Substitutions in an antibody against a halobacterial NifU domain protein

A lone tryptophan, set on a strand, marks the antibody's site on the NIF system FeS cluster assembly NifU C-terminal domain-containing protein from Halobacteria. The site also takes in a neighbouring strand and parts of the helices and loops. All structures and binding effects described here are predicted by computation, and none is measured in a laboratory.

Target sequence: MEADTSTTSNRASEDVDALLEEVASFLRRNFPQIAMHGGNAAIQDLDPESGEVWIQLSGACGGCGISPMTTQAIQSRLPMEIDDITEVHIHTV

Starting antibody Fv: VH: QVQLVQSGAEVKKPGSSVKVSCKASGYTFTLYGIHWVRQAPGQGLEWMGIIDFIYNNTYYNQRFKGRVTITADESTSTAYMELSSLRSEDTAVYYCARTSSYNNALAYWGQGTLVTVSS VL: DIVMTQTPLSLSVTPGQPASISCRSSQSLQLSPGIYLLHWYLQKPGQSPQLLIYKASERYSGVPDRFSGSGSGTDFTLKISRVEAEDVGVYYCMQNLVLPNTFGQGTKLEIK

Structure prediction before any mutation:
């Protein structure tokens, strides 16, 4: 287990967890169709200083599409709804 | 403290199934996906799949040809990996793992569960 | 699938001497400029893997500074400046840019 008792490390981790929950909540509320088609989302990286987030999206069948409209909507709306997010990068797999 | 505690070792016959559990504690279970990785004796690490809780869906390594099923019970903070149609080649230690808060690297690992498949 | 190739597969090192392990991927591991989703793990005998280096060059919390990572694109290196007895084990590189995630074959480090 990581020795994570550093005051700075612990507090930064809790701040990142809160931002991750905001992003996850946004996706669940606004893009439930991803789940309805058996798709997945994962946050690959988050830079809390710049506000950039990298999200990996996948469909149930590997190449089965997350629509370009869905990815564009996430990219435009997420920064508008979450103050600490400035830019969203989507990687479909 | 983040902990992943796995179920105990199992001995199985070819053709049967095994279900390994991974109980998570020390964090909000639904913030991070749970990965499964296995290691045959004397061999390297092989990624099996992930369950992610944003949408509560899964992705499986196609090397297992549909034999792997990953599930979770949020009320008990426990993930499960089931491998069916077991073969002797499936003898391995099975690990669950979670990513770090800052990055998608697997920072937290369970202790491993030995599954032995023999006649 | 992205194939991860480690060299060498085995190292025998005198204590206090440096060690270097190479990992090459079949495709670029670049997520964005300067960010590569290549990670290094150490599995000590009888233990679960432990994270050493993430995003090619970032040392994980608690990892001694004698471990360093470098590289870009498809070509990455883990270096140990002075090998100690506790460094014995198998080292793996791993990519998580695409699914399925994949590991290198492992490099076993032993002390002479």
């Amino acid at each position: 287990m990581e020795a994570d008792t550093s005051t700075t490390s612990n507090r930064a981790s809790e701040d990142v967890d809160a931002l991750l929950e905001e992003v996850a909540s946004f996706l669940r509320r606004n893009f439930p169709q991803i789940a309805m088609h058996g798709g997945n989302a994962a946050i690959q990286d988050l830079d809390p200083e710049s506000g950039e987030v990298w999200i990996q999206l996948s469909g149930a069948c590997g190449g089965c599409g997350i629509s370009p409209m869905t990815t564009q909507a996430i990219q435009s709306r997420l920064p508008m709804e979450i103050d600490d997010i400035t830019e969203v990068h989507i990687h479909t797999v | 403290q983040v902990q992943l505690v796995q179920s105990g070792a199992e001995v199985k016959k070819p053709g049967s199934s095994v279900k390994v559990s991974c109980k998570a504690s020390g964090y909000t279970f639904t913030l991070y996906g749970i990965h499964w990785v296995r290691q045959a004796p004397g061999q390297g690490l092989e990624w099996m799949g992930i369950i992610d809780f944003i949408y509560n869906n899964t992705y499986y390594n196609q090397r297992f040809k549909g034999r792997v099923t990953i599930t979770a019970d949020e009320s008990t903070s426990t993930a499960y990996m089931e491998l069916s149609s077991l073969r002797s080649e499936d003898t391995a230690v099975y690990y669950c793992a979670r990513t770090s808060s800052y990055n998608n690297a697997l920072a937290y690992w369970g202790q491993g569960t030995l599954v032995t498949v023999s006649s | 699938d992205i194939v991860m190739t480690q060299t060498p597969l085995s190292l025998s090192v005198t204590p206090g001497q440096p060690a270097s392990i190479s990992c090459r991927s079949s495709q670029s591991l670049q997520l964005s400029p300067g960010i590569y989703l290549l990670h290094w793990y150490l599995q000590k005998p009888g233990q679960s893997p432990q994270l050493l280096i993430y995003k090619a060059s970032e040392r994980y919390s608690g990892v001694p500074d004698r471990f360093s990572g470098s590289g870009s694109g498809t070509d990455f290196t883990l270096k140990i400046s002075r090998v100690e007895a506790e460094d014995v084990g198998v080292y793996y590189c791993m990519q998580n840019l695409v699914l399925p995630n994949t590991f290198g074959q492992g490099t076993k480090l032993e002390i002479k």

Numbering runs sequentially along each chain, following no antibody scheme. Antibody residues are marked heavy-chain or light-chain. Each design makes one substitution in the baseline, the best design so far.

Design 1. Problem: Light-chain L97, in CDR-L3, hydrogen-bonds through its backbone to target Q44 and Q56. What does L97->N do? Solution: Predicted binding is about the same, and the baseline stays. The backbone bond to Q56 survives, while light-chain residues 96 and 97 lose theirs to Q44 and light-chain L31 comes to rest against it. A position that works through its backbone probably depends little on its side chain.

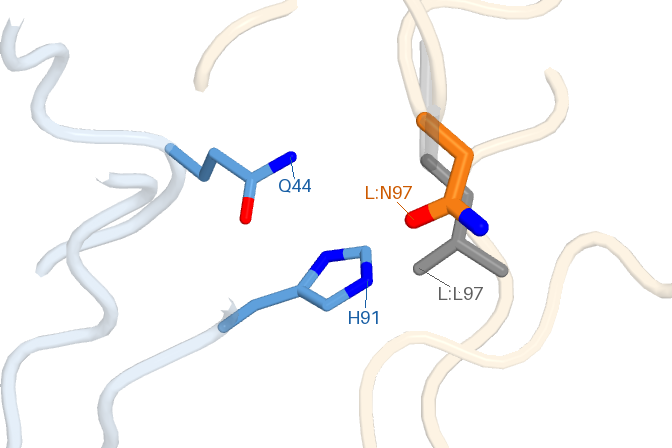
Light-chain L97->N is shown near target Q44 and H91, with the old side chain gray, the new one orange and target residues blue. Each close-up shows one of several predicted models, with close polar atoms joined by dashes; some don't hold up in repeat predictions, and the text doesn't count them.

Design 2. Problem: Light-chain L31, in CDR-L1, lies against target W54, the lone tryptophan, and H91. How does L31->W fare? Solution: The predicted effect is strongly negative, so leucine stays. The complex cannot be modelled reliably, leaving the new contacts unknown. The fused rings of tryptophan may need more room than this spot offers.

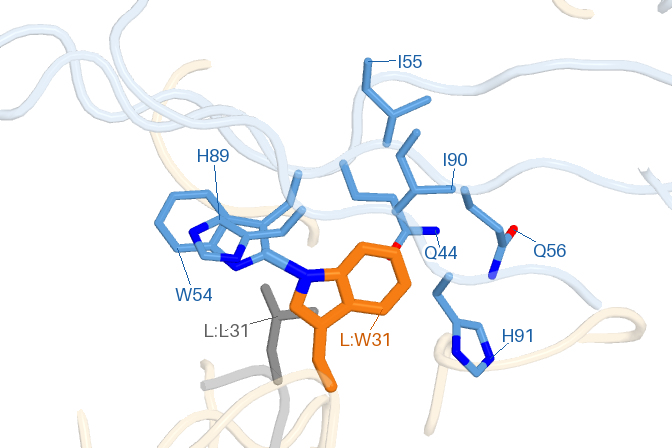
Light-chain L31->W is shown with target Q44, W54, H89 and H91.

Design 3. Problem: Heavy-chain Y55, in CDR-H2, hydrogen-bonds to the backbone of target L27 and F31 and nestles among L27, I34, A35, N40 and A41. What follows from Y55->R? Solution: The design is predicted to bind much more weakly and is set aside. No dependable bound structure emerges. Tyrosine offers a ring to a largely nonpolar pocket and a hydroxyl to its backbone, a pairing that flexible, charged arginine probably cannot reproduce.

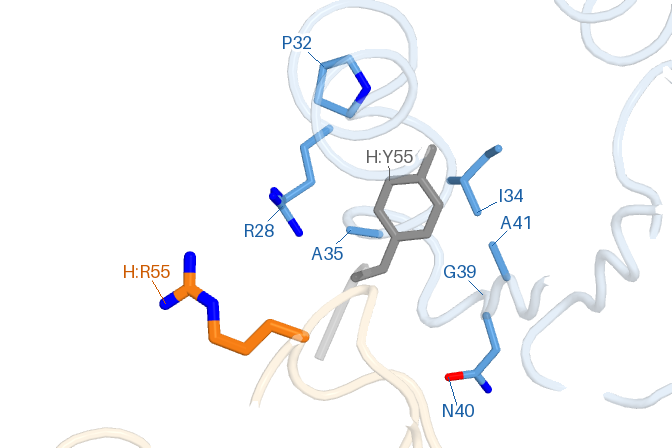
Heavy-chain Y55->R is laid onto the earlier design's pose, among target R28, I34, A35, N40 and A41.

Design 4. Problem: Heavy-chain I54, in CDR-H2, touches target A24 and L27 on a helix and A41 and I43 on a strand. What is the effect of I54->Y? Solution: The predicted effect is negative, and isoleucine remains. The variant's placement is too uncertain to assign contacts. A long, flat ring may fit this nonpolar groove less well than a compact aliphatic side chain.

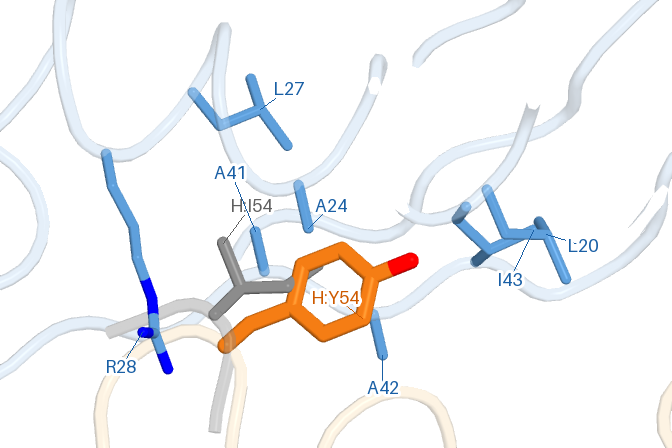
Heavy-chain I54->Y appears with target A24, L27, A41 and I43.

Design 5. Problem: Light-chain K55, in CDR-L2, forms a salt bridge with target D45. What happens with K55->N? Solution: Much weaker binding is predicted, and the baseline is unchanged. There is no trustworthy model of the new contacts. Asparagine is shorter than lysine and neutral, so loss of the charge pair is the likely cause.

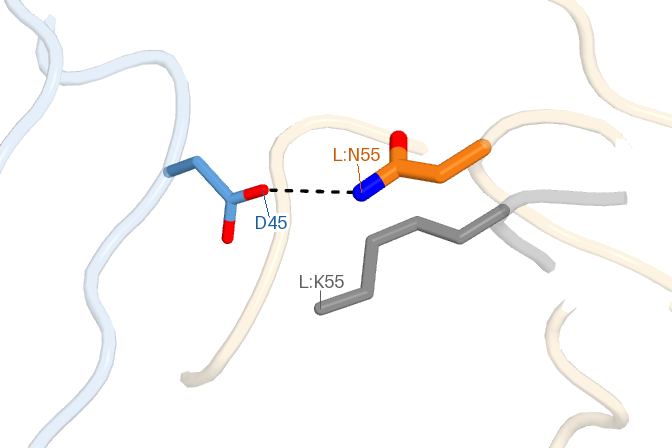
Light-chain K55->N is shown with target D45.

Design 6. Problem: Heavy-chain D52, in CDR-H2, only grazes target N40, A41 and A42. How does D52->N compare? Solution: This design is predicted to bind more tightly and becomes the baseline. The asparagine hydrogen-bonds to the backbone of target A41. Its amide has nearly the shape of aspartate's carboxylate but can donate a hydrogen bond, and it probably costs less to shield from water.

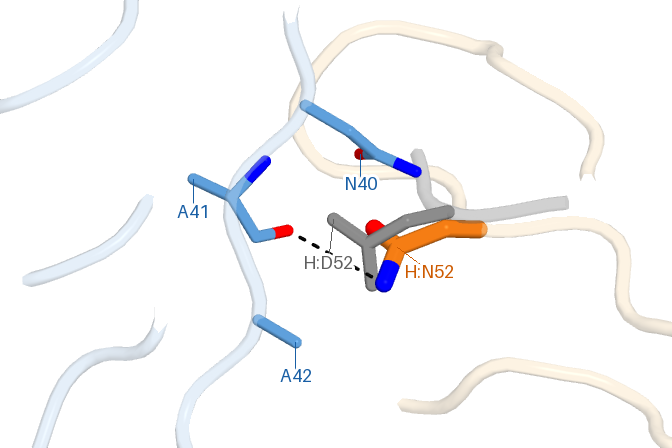
Heavy-chain D52->N is drawn beside target N40, A41 and A42.

Design 7. Problem: Light-chain S32, in CDR-L1, rests against target W54. What does S32->W do? Solution: The predicted effect is roughly neutral, so serine is retained. The new ring touches target H89 as well as W54. Any benefit from that added surface may be offset by the cost of holding a large side chain in place.

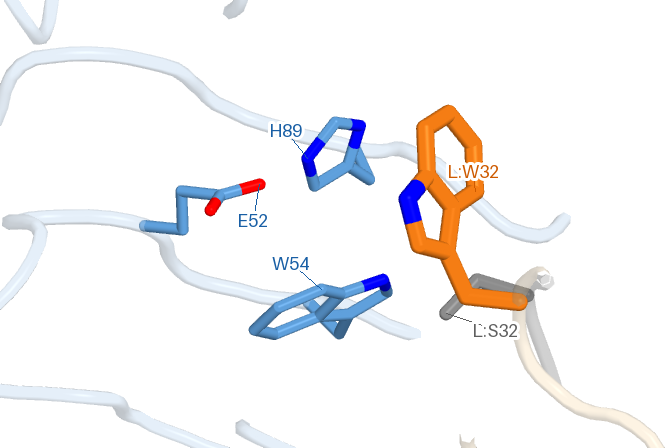
Light-chain S32->W appears with target E52, W54 and H89.

Design 8. Problem: Heavy-chain N57, in CDR-H2, sits against target N40. What comes of N57->T? Solution: The predicted effect is positive, and threonine joins heavy-chain N52 in the baseline. It keeps the contact with target N40 and adds a hydrogen bond to it. The short, branched side chain plausibly holds its hydroxyl at a suitable distance from this partner.

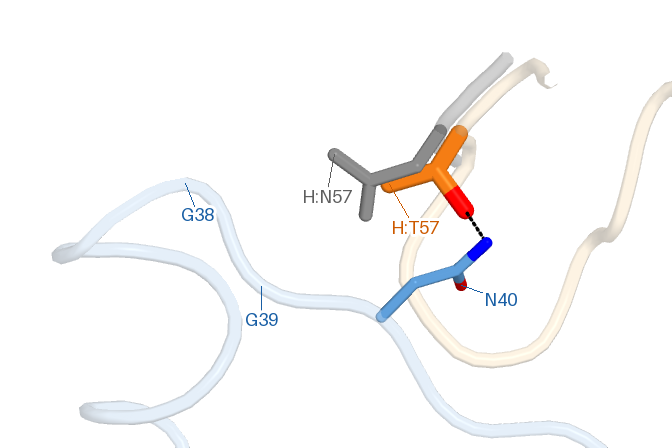
Heavy-chain N57->T is shown alongside target G38, G39 and N40.

Design 9. Problem: Light-chain I35, in CDR-L1, leans on target W54. Does I35->L change anything? Solution: Predicted binding hardly moves, and the baseline keeps isoleucine. Leucine meets the same tryptophan. The two side chains match in size and nonpolar character, and this contact seems indifferent to where they branch.

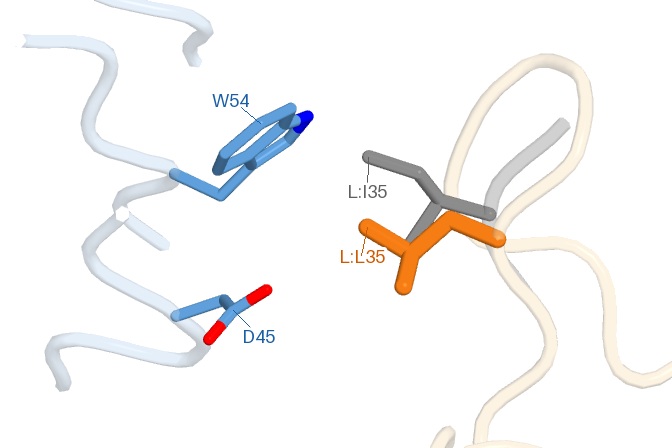
Light-chain I35->L is drawn with target D45 and W54.

Design 10. Problem: Heavy-chain N103, in CDR-H3, makes only marginal contact with target D45. How does N103->G fare? Solution: Tighter binding is predicted, and the substitution is carried forward. Glycine also just brushes D45, so the contacts do not explain the gain. Removing the side chain may relieve crowding or let the loop adopt a more comfortable backbone shape.

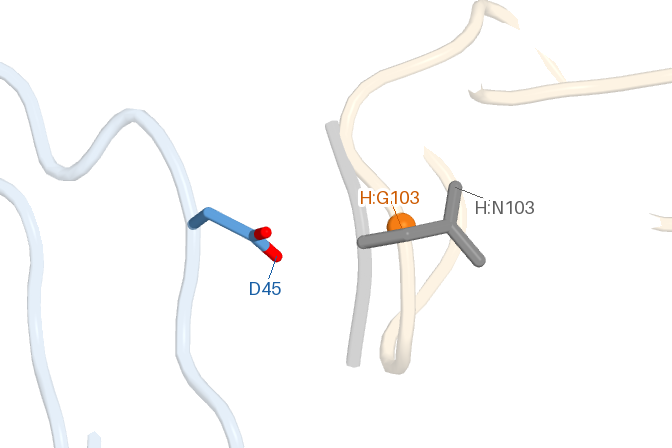
Heavy-chain N103->G appears near target D45.

Design 11. Problem: In the current baseline, light-chain L31 contacts target W54. What is the effect of L31->F? Solution: The design is predicted to bind about as tightly as the baseline and is not adopted. Phenylalanine reaches target Q44, W54, I55, H89 and H91. Elsewhere, light-chain L97 meets target H91, and heavy-chain I54 gains a backbone hydrogen bond to target R28. A single ring apparently fits, but a wider footprint need not bring a net gain.

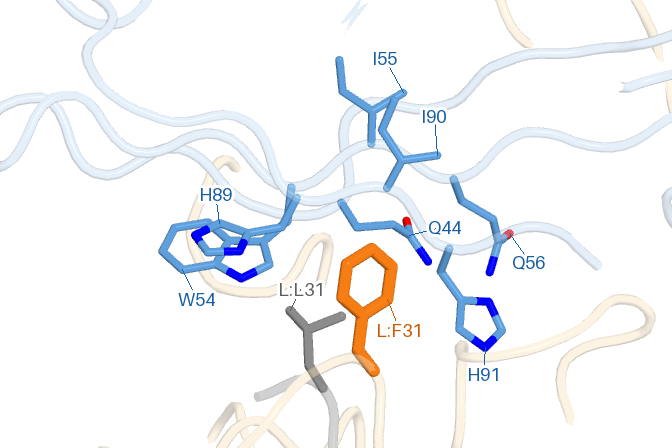
Light-chain L31->F is shown among target Q44, W54, I55, H89 and H91.

Design 12. Problem: Light-chain L31 still lies against target W54. What happens with L31->I? Solution: The predicted effect is negative, so leucine stays. Isoleucine touches both Q44 and W54 of the target, which leaves the loss unexplained. Shape may matter, since isoleucine branches next to the backbone, whereas leucine and the tolerated phenylalanine branch one carbon farther out.

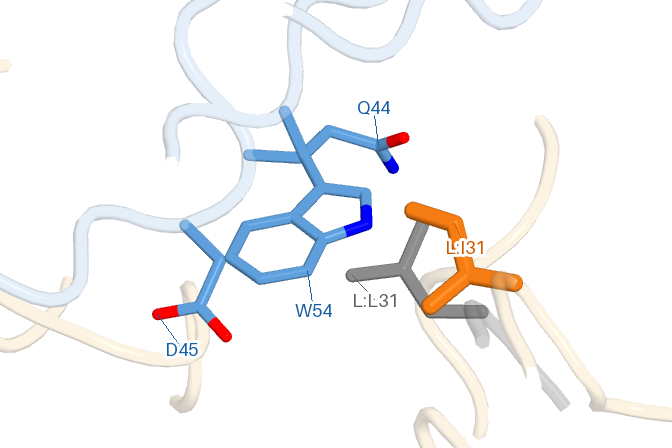
Light-chain L31->I is drawn with target Q44, D45 and W54.

Design 13. Problem: Heavy-chain I54 now sits among target L27, A41, A42 and I43. What follows from I54->F? Solution: The design is predicted to bind far more weakly and is dropped. Phenylalanine keeps those partners and adds target A24, while heavy-chain L31 reaches target L20, so no lost contact accounts for the result. As tyrosine also loses here, the groove probably accommodates an aromatic ring only with strain.

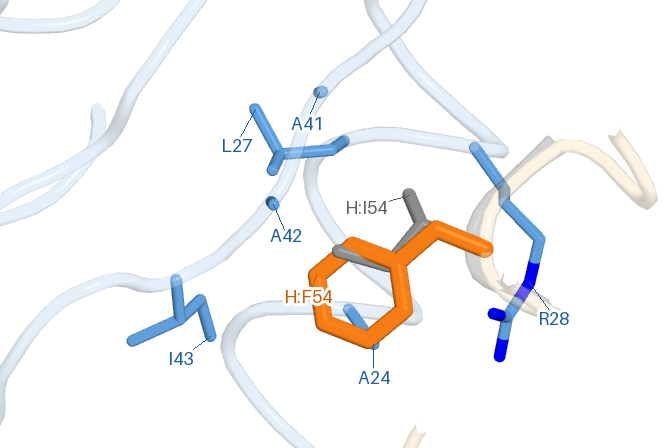
Heavy-chain I54->F appears among target A24, L27, A41, A42 and I43.

Design 14. Problem: Heavy-chain S101, in CDR-H3, is in only faint contact with target S13, V16 and D17. What does S101->P do? Solution: The predicted effect is positive, and proline enters the baseline. Its ring presses against target V16, and its backbone hydrogen-bonds with that of target L46. Heavy-chain I54 also gains a backbone bond to target R28. Proline may fix the loop in a suitable shape while supplying nonpolar surface to the valine.

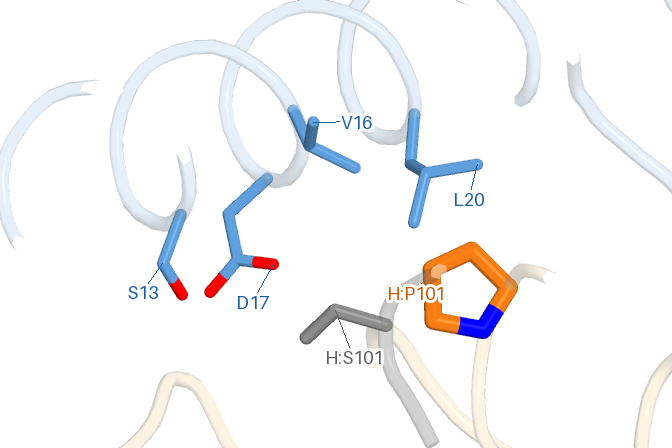
Heavy-chain S101->P is shown with target S13, V16, D17 and L20.

Design 15. Problem: In this baseline, light-chain S32 hydrogen-bonds to target W54. How does S32->L compare? Solution: Weaker binding is predicted, and serine is kept. Leucine lies against target W54 and H89, but the hydrogen bond is gone. Tryptophan touches the same pair without penalty in an earlier baseline, so perhaps a broad ring can make up for the missing hydroxyl where leucine cannot.

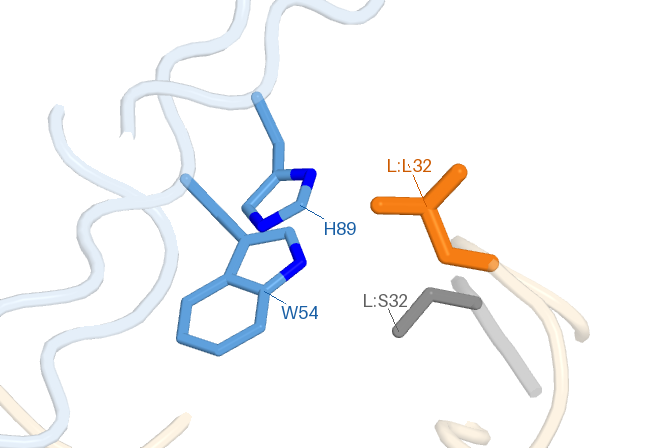
Light-chain S32->L is drawn beside target W54 and H89.

Design 16. Problem: Light-chain K55 lies along target D45 and forms a salt bridge with it. What comes of K55->W? Solution: The predicted effect is strongly negative, and the baseline stands. Tryptophan touches D45 and hydrogen-bonds to it, but carries no charge. Heavy-chain I54 and N104 lose their backbone bonds to target R28 and Q44, respectively, and heavy-chain Y102 leaves target P48. Together with the asparagine result, this suggests that the charge matters, with bulk perhaps adding disruption.

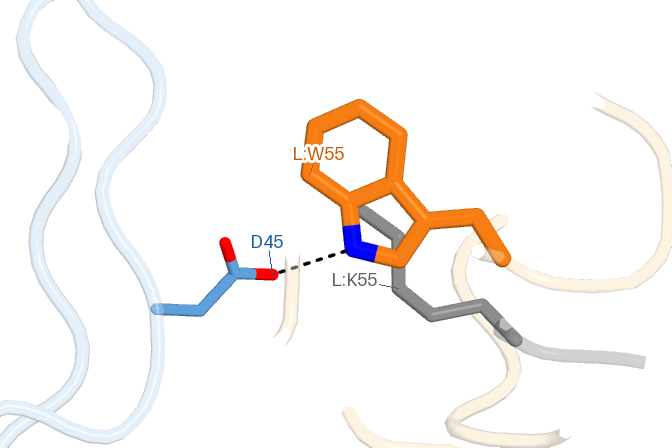
Light-chain K55->W appears with target D45.

The best design overall is design 14, which carries heavy-chain D52->N/N57->T/S101->P/N103->G and an unchanged light chain. It is predicted to bind much more tightly than the start, and its interface is modelled with confidence.

Final sequence: VH: QVQLVQSGAEVKKPGSSVKVSCKASGYTFTLYGIHWVRQAPGQGLEWMGIINFIYNTTYYNQRFKGRVTITADESTSTAYMELSSLRSEDTAVYYCARTSPYGNALAYWGQGTLVTVSS VL: DIVMTQTPLSLSVTPGQPASISCRSSQSLQLSPGIYLLHWYLQKPGQSPQLLIYKASERYSGVPDRFSGSGSGTDFTLKISRVEAEDVGVYYCMQNLVLPNTFGQGTKLEIK

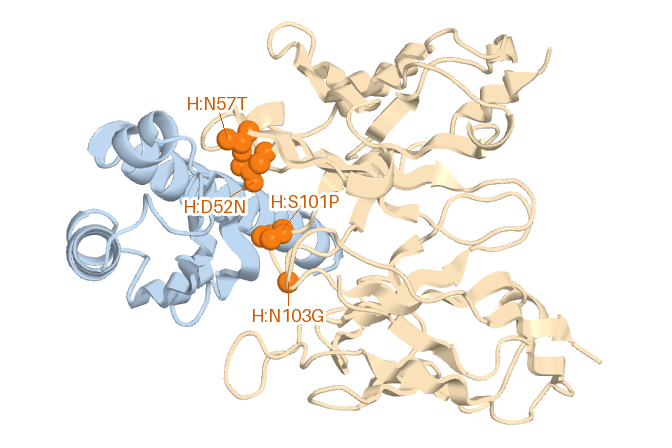
The whole final complex is shown with the target pale blue, the antibody pale orange and the side chains that differ from the start as orange spheres.

The predictions favor a binder anchored by heavy-chain I54 and Y55 and light-chain K55. These supply a compact aliphatic group between target L27 and I43, a hydroxyl-bearing ring that reaches the backbone of target L27 and F31, and a positive charge opposite target D45. Around target W54, they favor leucine or phenylalanine at light-chain 31 and isoleucine or leucine at 35, while serine suffices at 32. Heavy-chain L31 and Y32 cover the target helix around D17, though no design tests them.

Along the target strand from N40 to L46, the predictions favor small, neutral polar side chains in CDR-H2, namely asparagine at heavy-chain 52 and threonine at 57. In CDR-H3 they favor proline at 101 and glycine at 103, whose backbones bond to target L46 and D45 in the final model. They disfavor aromatic rings at heavy-chain 54, arginine at heavy-chain 55, neutral replacements for light-chain K55, tryptophan or isoleucine at light-chain 31, and leucine at light-chain 32. On this target, predicted gains go with well-placed hydrogen bonds and probably with loop shape, while added bulk is neutral at best.